Variants of a nanobody against a Pseudomonas immunity protein

The target is immunity protein 8 of a Pseudomonas polymorphic toxin system.

Target sequence: MSITNPKVIDIWAIPKSAPDSLLLIMVDPLEWGDEAAHSEHLLLLQEKINTYITFIESEEIYSEIPDACGKHLIIRVLGLHELPEQVDWFFKRIIEILHERSIGFDFELKVKEEAPSL

Starting nanobody, numbered sequentially along the chain: DVQLVESGGGLVQPGGSLRLSCAASGFSSSIKTSGWFRQAPGKEREFIGAIDLGEGDIFYAISEKGRFTISRDNSKNTLYLQMNSLRPEDTAVYYCAKSTYSFFEFPGYADYWGQGTLVTVSS

Modelled complex:
Amino acid sequence: MSITNPKVIDIWAIPKSAPDSLLLIMVDPLEWGDEAAHSEHLLLLQEKINTYITFIESEEIYSEIPDACGKHLIIRVLGLHELPEQVDWFFKRIIEILHERSIGFDFELKVKEEAPSL
Amino acid sequence: DVQLVESGGGLVQPGGSLRLSCAASGFSSSIKTSGWFRQAPGKEREFIGAIDLGEGDIFYAISEKGRFTISRDNSKNTLYLQMNSLRPEDTAVYYCAKSTYSFFEFPGYADYWGQGTLVTVSS
């Protein structure tokens, strides 16, 4: 479960705030590192995103997740690390491509919350 | 302290159903998510699904193929896992977990674990 296993669909959800939508979620636990490391990280994301697009466009999603029928589909990247500005172009490009296919795309940073002091 | 007790495991035929329960006692306002994992013999503990305690959104691993449903009963402080169309490969120890993180698809992000309840699917 992560972008290091690019042939697998990780997670799905139907959010209560948008019950007519279905999220297909991938987990990106990788640190971005310096600019030299960005290319390999983006290739992993691209391969994973292509797997998700194929899952949708082959209609395999409807046999695997019957509740997806009739939903607006959204691909979400859950990242453990903030996106460097140097990779914004990639995410903007993916949003445009998927928008033309009526597929949502976004990125959400998962921030670790410290436990309250007792 | 938070304590979690799973129940409802047992022997079931392929194609059958089971409902697991996770009763929680104790309180922590910092808990953000609650969910289920399982561990088959010789395999790593794997994520099944979780509920976000804020808005109540439910997240499922794709491997469940819509066969499992997570729900909760707030009046009883209990989390449920409804398992349908069970297969022999669903044989595992099932664990309830709670976390202070908004994200815990990896076991290392769970802060509290139950003892586990065994589910055996065999003809």
């Amino acid at each position: 479960m992560s972008i290091t296993n690019p042939k697998v669909i990780d997670i799905w959800a139907i959010p209560k705030s948008a019950p007519d939508s279905l999220l297909l979620i991938m987990v990106d636990p990788l640190e971005w590192g310096d600019e030299a490391a960005h290319s390999e990280h983006l290739l992993l994301l691209q391969e994973k995103i292509n797997t998700y697009i194929t899952f949708i466009e082959s209609e395999e999603i409807y046999s695997e997740i019957p509740d997806a029928c009739g939903k607006h589909l959204i691909i979400r990247v859950l990242g453990l690390h903030e996106l460097p500005e140097q990779v914004d172009w990639f995410f903007k490009r993916i949003i445009e491509i998927l928008h033309e296919r009526s597929i949502g795309f976004d990125f959400e940073l998962k921030v670790k919350e410290e436990a309250p002091s007792l | 302290d938070v304590q979690l007790v799973e129940s409802g495991g047992g022997l079931v035929q392929p194609g059958g159903s089971l409902r697991l329960s996770c009763a929680a006692s104790g309180f922590s306002s910092s808990i953000k998510t609650s969910g289920w994992f399982r561990q088959a013999p010789g395999k790593e503990r794997e994520f099944i699904g979780a509920i976000d305690l804020g808005e109540g959104d439910i997240f499922y691993a794709i491997s469940e193929k819509g066969r499992f449903t997570i729900s909760r009963d707030n009046s009883k402080n209990t989390l449920y896992l409804q398992m349908n169309s069970l297969r022999p490969e669903d044989t595992a120890v099932y664990y309830c977990a709670k976390s202070t993180y908004s994200f815990f698809e990896f076991p290392g992000y769970a802060d509290y674990w139950g003892q586990g309840t065994l589910v055996t699917v065999s003809s």

All structures and changes in binding described here are predictions, not measurements.

Carrying D57W, the binder is predicted to bind far worse than the parent sequence, here the starting nanobody. Its Asp57, in CDR2, rests against target Pro15 and hydrogen-bonds to the backbone of target Lys16. Tryptophan cannot be placed reliably, so its contacts are unknown, but its large ring may fit poorly beside this loop. Asp57 stays.

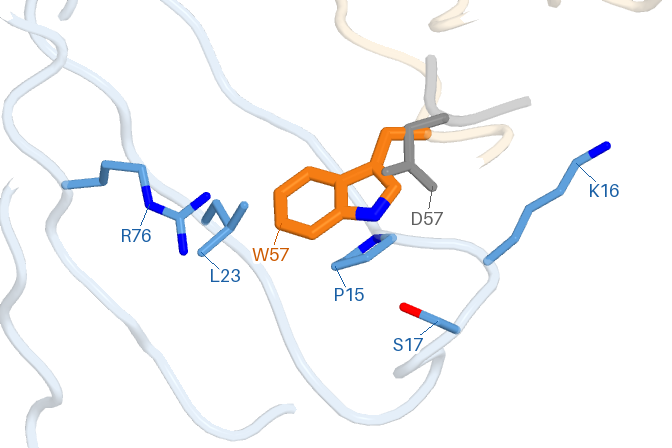
D57W near target Pro15, Lys16 and Ser17, with the old side chain gray, the new one orange and target residues blue. Each close-up shows one of several predicted models, with close polar atoms joined by dashes; only those that persist from model to model count as bonds in the text.

With E105L, in CDR3, the modelled binder holds the target less tightly. Binder Glu105 lies against target Met1, whereas the position of the leucine is uncertain. The carboxylate may supply something a hydrocarbon cannot, although the contacts here do not show what. The edit is dropped.

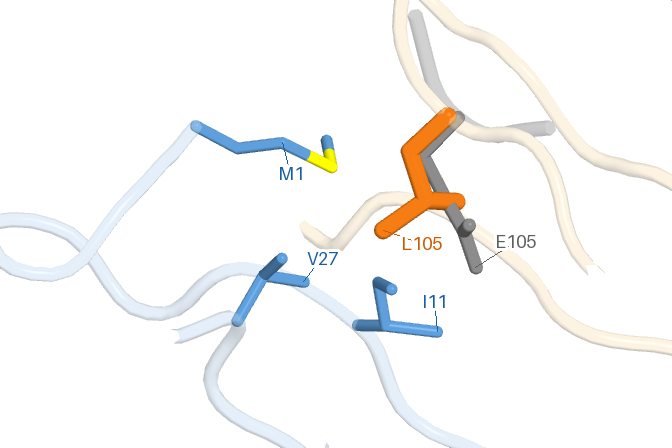
E105L beside target Met1, Ile11 and Val27.

Bearing the S30G edit, the binder is expected to bind with about unchanged strength. Its Ser30, in CDR1, only grazes target Ala115 and Pro116, and glycine still brushes the proline. Elsewhere, binder Ile62 stops packing against target Asp10. The serine side chain seems to contribute little, and the parent sequence is kept.

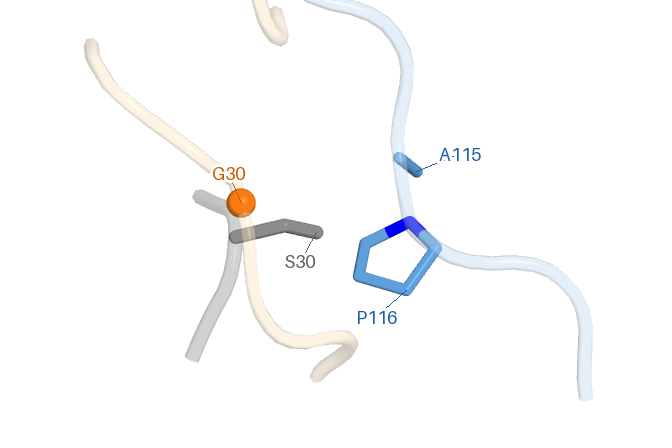
S30G beside target Ala115 and Pro116.

What D57H does is sharply reduce predicted binding. Histidine has no dependable placement where the aspartate meets target Pro15 and Lys16. Two different rings now fare badly here, which suggests that approaching this loop's backbone takes a compact side chain. The edit is set aside.

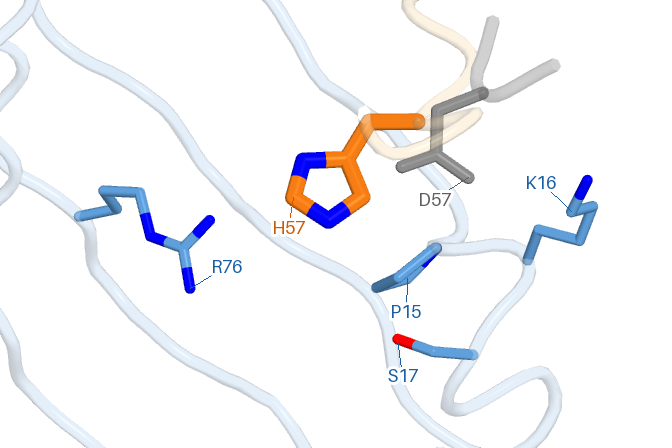
D57H near target Pro15, Lys16, Ser17 and Arg76.

Computed binding after F59R is about the same. Binder Phe59, in CDR2, covers the target strand residues Ile11, Ala13 and Ile25. Arginine keeps only Ile11, and binder Asp57 also loses its packing with target Pro15. The long aliphatic stem of arginine may partly stand in for the ring, but the contacts do not explain why the losses cost so little. Phe59 is retained.

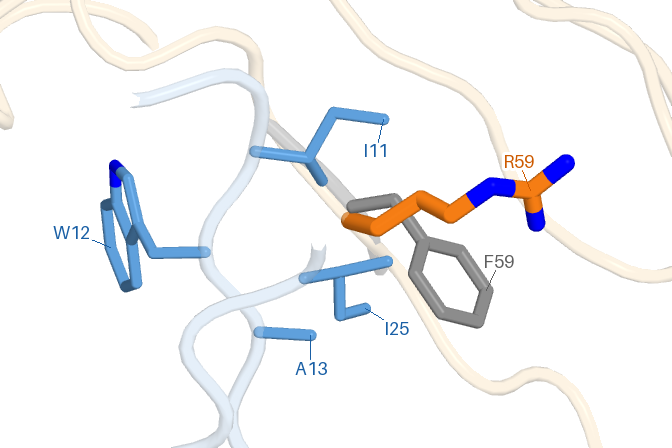
F59R with target Ile11, Trp12, Ala13 and Ile25.

Carrying S102N, the binder is predicted to bind better than the parent sequence. At this CDR3 position, both serine and asparagine only skim target Lys110 and Glu113. Binder Ile62 gains contact with target Trp12 but gives up its packing and backbone hydrogen bond with Asp10, and binder Phe103 leaves target Lys110. These shifts offer no clear reason for the gain. The design becomes the parent sequence.

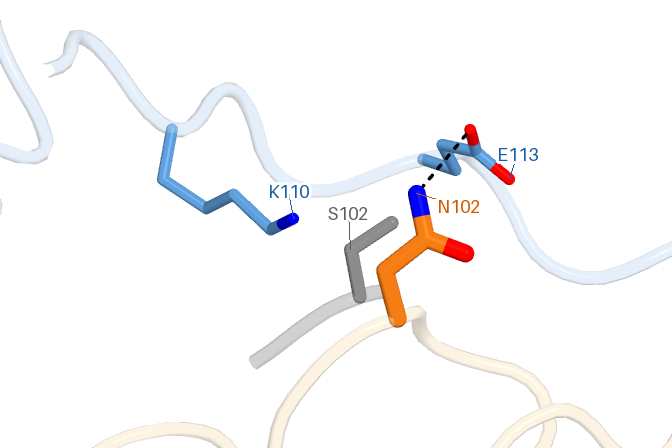
S102N near target Lys110 and Glu113.

With D57T, the modelled binder grips the target more tightly. Threonine preserves both the packing against target Pro15 and the hydrogen bond to the Lys16 backbone. Nearby, binder Glu55 gains a hydrogen bond to target Ser17, while binder Ile62 trades its contact with target Trp12 for the earlier backbone bond to Asp10. Position 57 therefore seems to need a small hydrogen-bonding side chain, with no requirement for charge. D57T is carried forward alongside S102N.

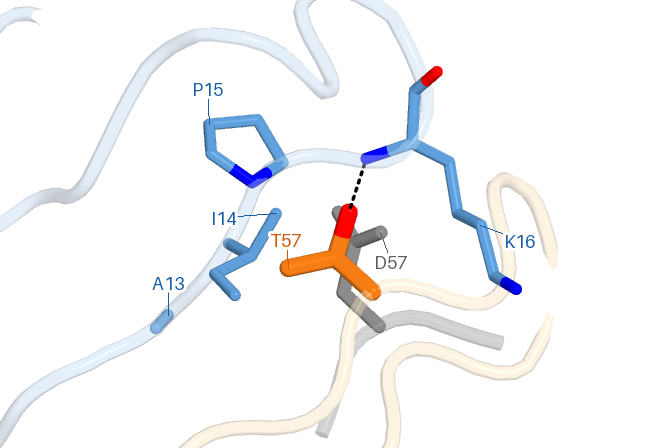
D57T beside target Ala13, Ile14, Pro15 and Lys16.

Bearing F59V, the binder is expected to bind much less strongly. Valine still touches target Ile11 and Ala13 but does not reach Ile25. Arginine also loses Ile25 without an evident penalty, so that contact alone cannot account for the drop. More plausibly, a short, branched side chain leaves empty space that either longer residue can fill. The parent sequence keeps Phe59.

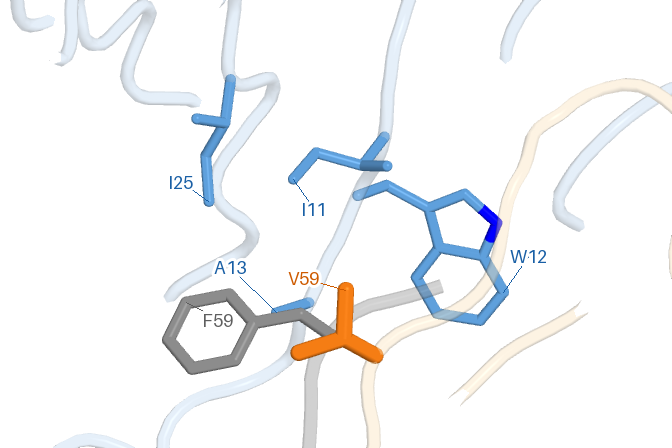
F59V with target Ile11, Trp12, Ala13 and Ile25.

The joint effect of E105I and Y109L is to reduce predicted binding. In the parent sequence, Glu105 now lies against target Met1 and Val27 and forms a salt bridge with Lys110. Isoleucine adds contact with target Ile11 but cannot pair with the lysine. Binder Tyr109, also in CDR3, lightly touches target Leu80, and its replacement finds no lasting partner. The lost salt bridge is a plausible cause, consistent with E105L, but the two edits cannot be separated here. Neither is kept.

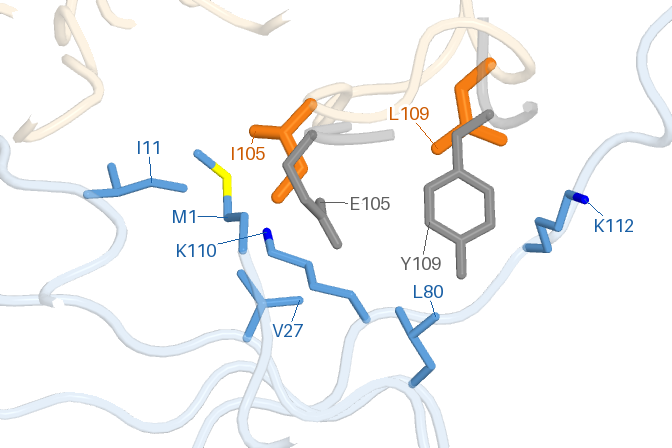
E105I and Y109L among target Met1, Ile11, Val27, Leu80 and Lys110.

Computed binding after T100G and F103L, both in CDR3, is much stronger. Glycine gives up the threonine's packing against target Lys112 but keeps the backbone-to-backbone hydrogen bond with Glu113. Leucine, like the phenylalanine, sits against target Leu78, and its backbone gains a hydrogen bond to target Lys110. A more flexible backbone and a smaller hydrophobic side chain may let CDR3 settle along this target loop, though neither edit can be credited alone. Both enter the parent sequence.

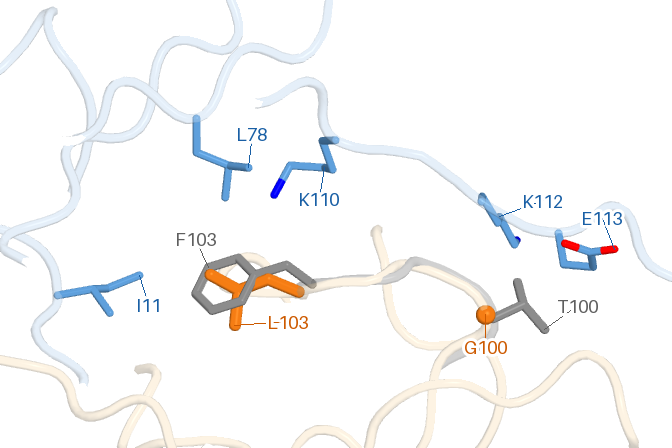
T100G and F103L near target Leu78, Lys110, Lys112 and Glu113.

Carrying Y101I, the binder is predicted to bind worse than the parent sequence. Its Tyr101, in CDR3, spans target Lys110, Val111 and Lys112, while isoleucine meets only the lysines. Binder Asn102 also loses its packing and a hydrogen bond with target Val111, and binder Tyr109 shifts from target Lys110 to Leu80. The broad ring may both cover the loop and help position its neighbors. Tyr101 stays.

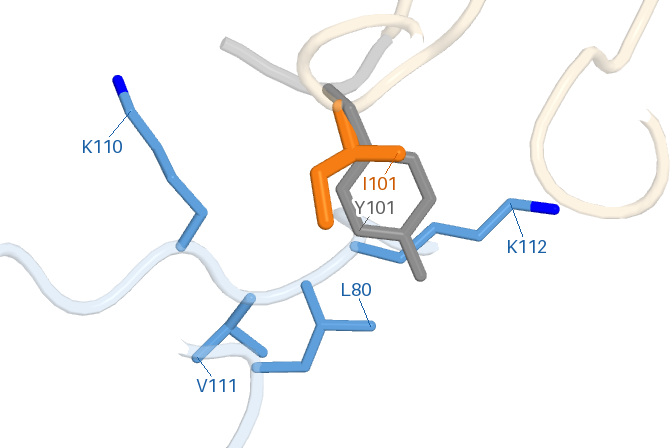
Y101I beside target Leu80, Lys110, Val111 and Lys112.

With Y101L, the modelled binder holds on less tightly. Leucine touches the same target residues as tyrosine, but the backbone hydrogen bond between binder Gly100 and target Glu113 disappears. Reaching the same partners is apparently not enough, and a flat ring may lie better along the lysine stems than either branched chain. The edit is discarded.

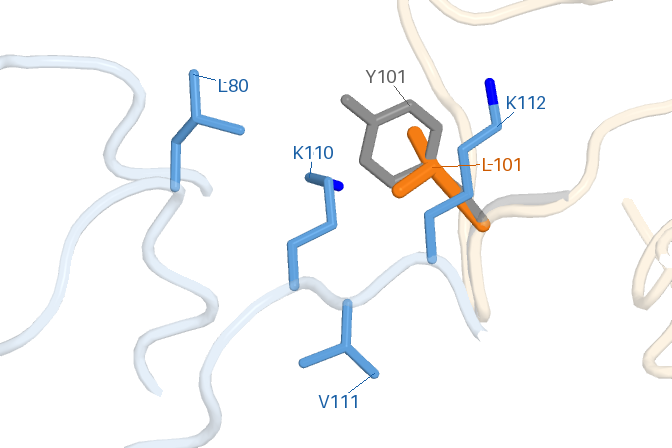
Y101L beside target Leu80, Lys110, Val111 and Lys112.

Bearing Y101E and N102H, the binder is expected to bind less strongly. Of the tyrosine's partners, glutamate keeps only target Lys112. In the parent sequence, Asn102 hydrogen-bonds to the backbone of target Leu109 and Val111 and packs against Lys110 and Val111, whereas histidine retains just the Lys110 contact. Binder Phe104 gains packing with target Ile11, Val27 and Leu78, but contacts with target Glu113 and Pro15 are lost elsewhere. The new packing seems not to repay the looser hold on the target's loops, and either edit could be responsible. Both are dropped.

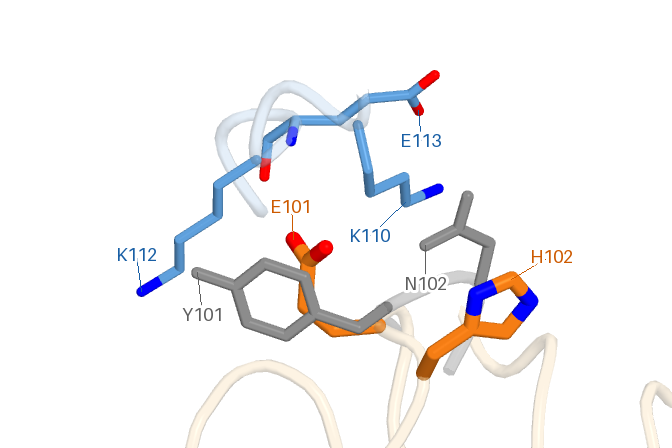
Y101E and N102H near target Lys110, Lys112 and Glu113, with the old binder laid onto the new pose.

What L103W does is lower predicted binding. Tryptophan keeps the leucine's contact with target Leu78 and its backbone hydrogen bond to Lys110, and also reaches target Ile11 and Val27. The contacts alone do not explain the decline, though the bulky ring may crowd a surface already used by binder Glu105 and Phe106. Leu103 is retained.

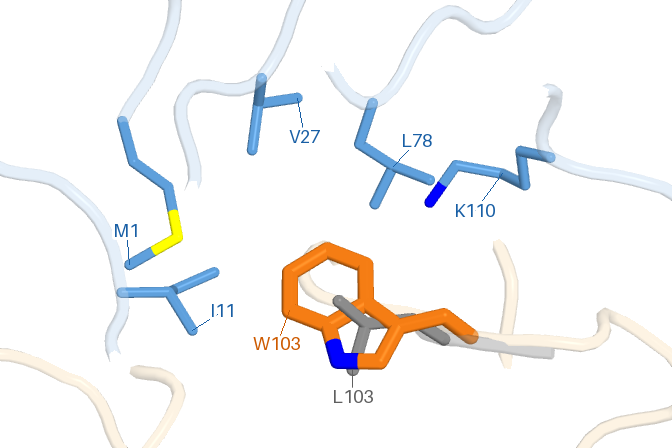
L103W among target Met1, Ile11, Val27, Leu78 and Lys110.

Computed binding after E55Q and E105W is much weaker. Binder Glu55, in CDR2, rests on target Lys16 and hydrogen-bonds to both the backbone and side chain of Ser17, while glutamine merely grazes Lys16. Binder Glu105 touches target Met1, Ile11 and Val27 and pairs with Lys110, while tryptophan keeps only Ile11. CDR3 also loses backbone hydrogen bonds to target Val111 and Glu113. Each edit removes polar contacts, so both may contribute, and neither is kept.

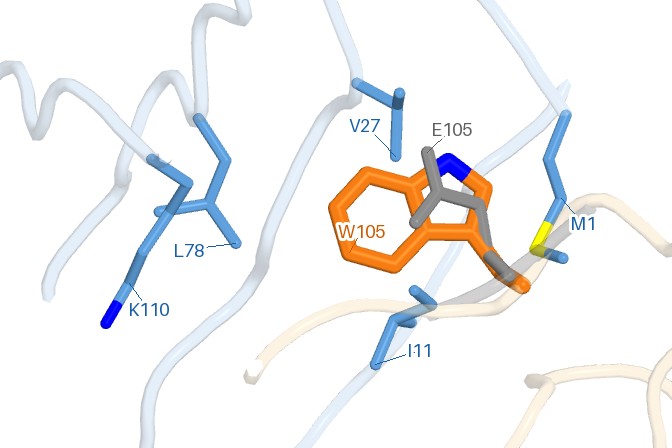
E105W among target Met1, Ile11, Val27, Leu78 and Lys110.

The best design overall carries D57T, T100G, S102N and F103L, and is predicted to bind far better than the starting nanobody, with a confidently modelled interface.

Final sequence: DVQLVESGGGLVQPGGSLRLSCAASGFSSSIKTSGWFRQAPGKEREFIGAIDLGEGTIFYAISEKGRFTISRDNSKNTLYLQMNSLRPEDTAVYYCAKSGYNLFEFPGYADYWGQGTLVTVSS

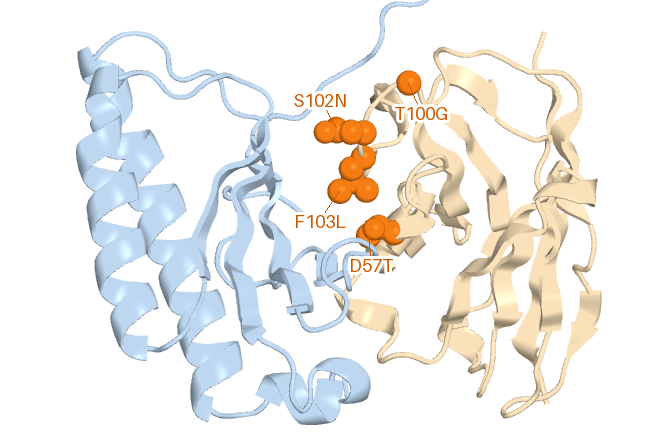
The whole final complex, with the target pale blue, the binder pale orange and side chains that differ from the start as orange spheres.

The predictions favor a binder that covers the target's hydrophobic strands and hydrogen-bonds to the adjoining loops. In CDR2, they favor a compact polar residue at 57, best threonine, against target Pro15 and Lys16, and a large side chain such as phenylalanine at 59, over target Ile11. Binder Glu55 adds hydrogen bonds to target Ser17. The binder's framework residues Phe47, Tyr60, Ile62 and Lys65 also form part of the interface, though no design tests them.

In CDR3, the predictions favor tyrosine at 101 and asparagine at 102 along the target stretch from Leu109 to Lys112, the pairing of glycine at 100 with leucine at 103, and glutamate at 105 opposite target Lys110. They disfavor rings at 57, valine at 59, branched aliphatic residues at 101, tryptophan at 103 and hydrophobic replacements at 105, even where these add contacts.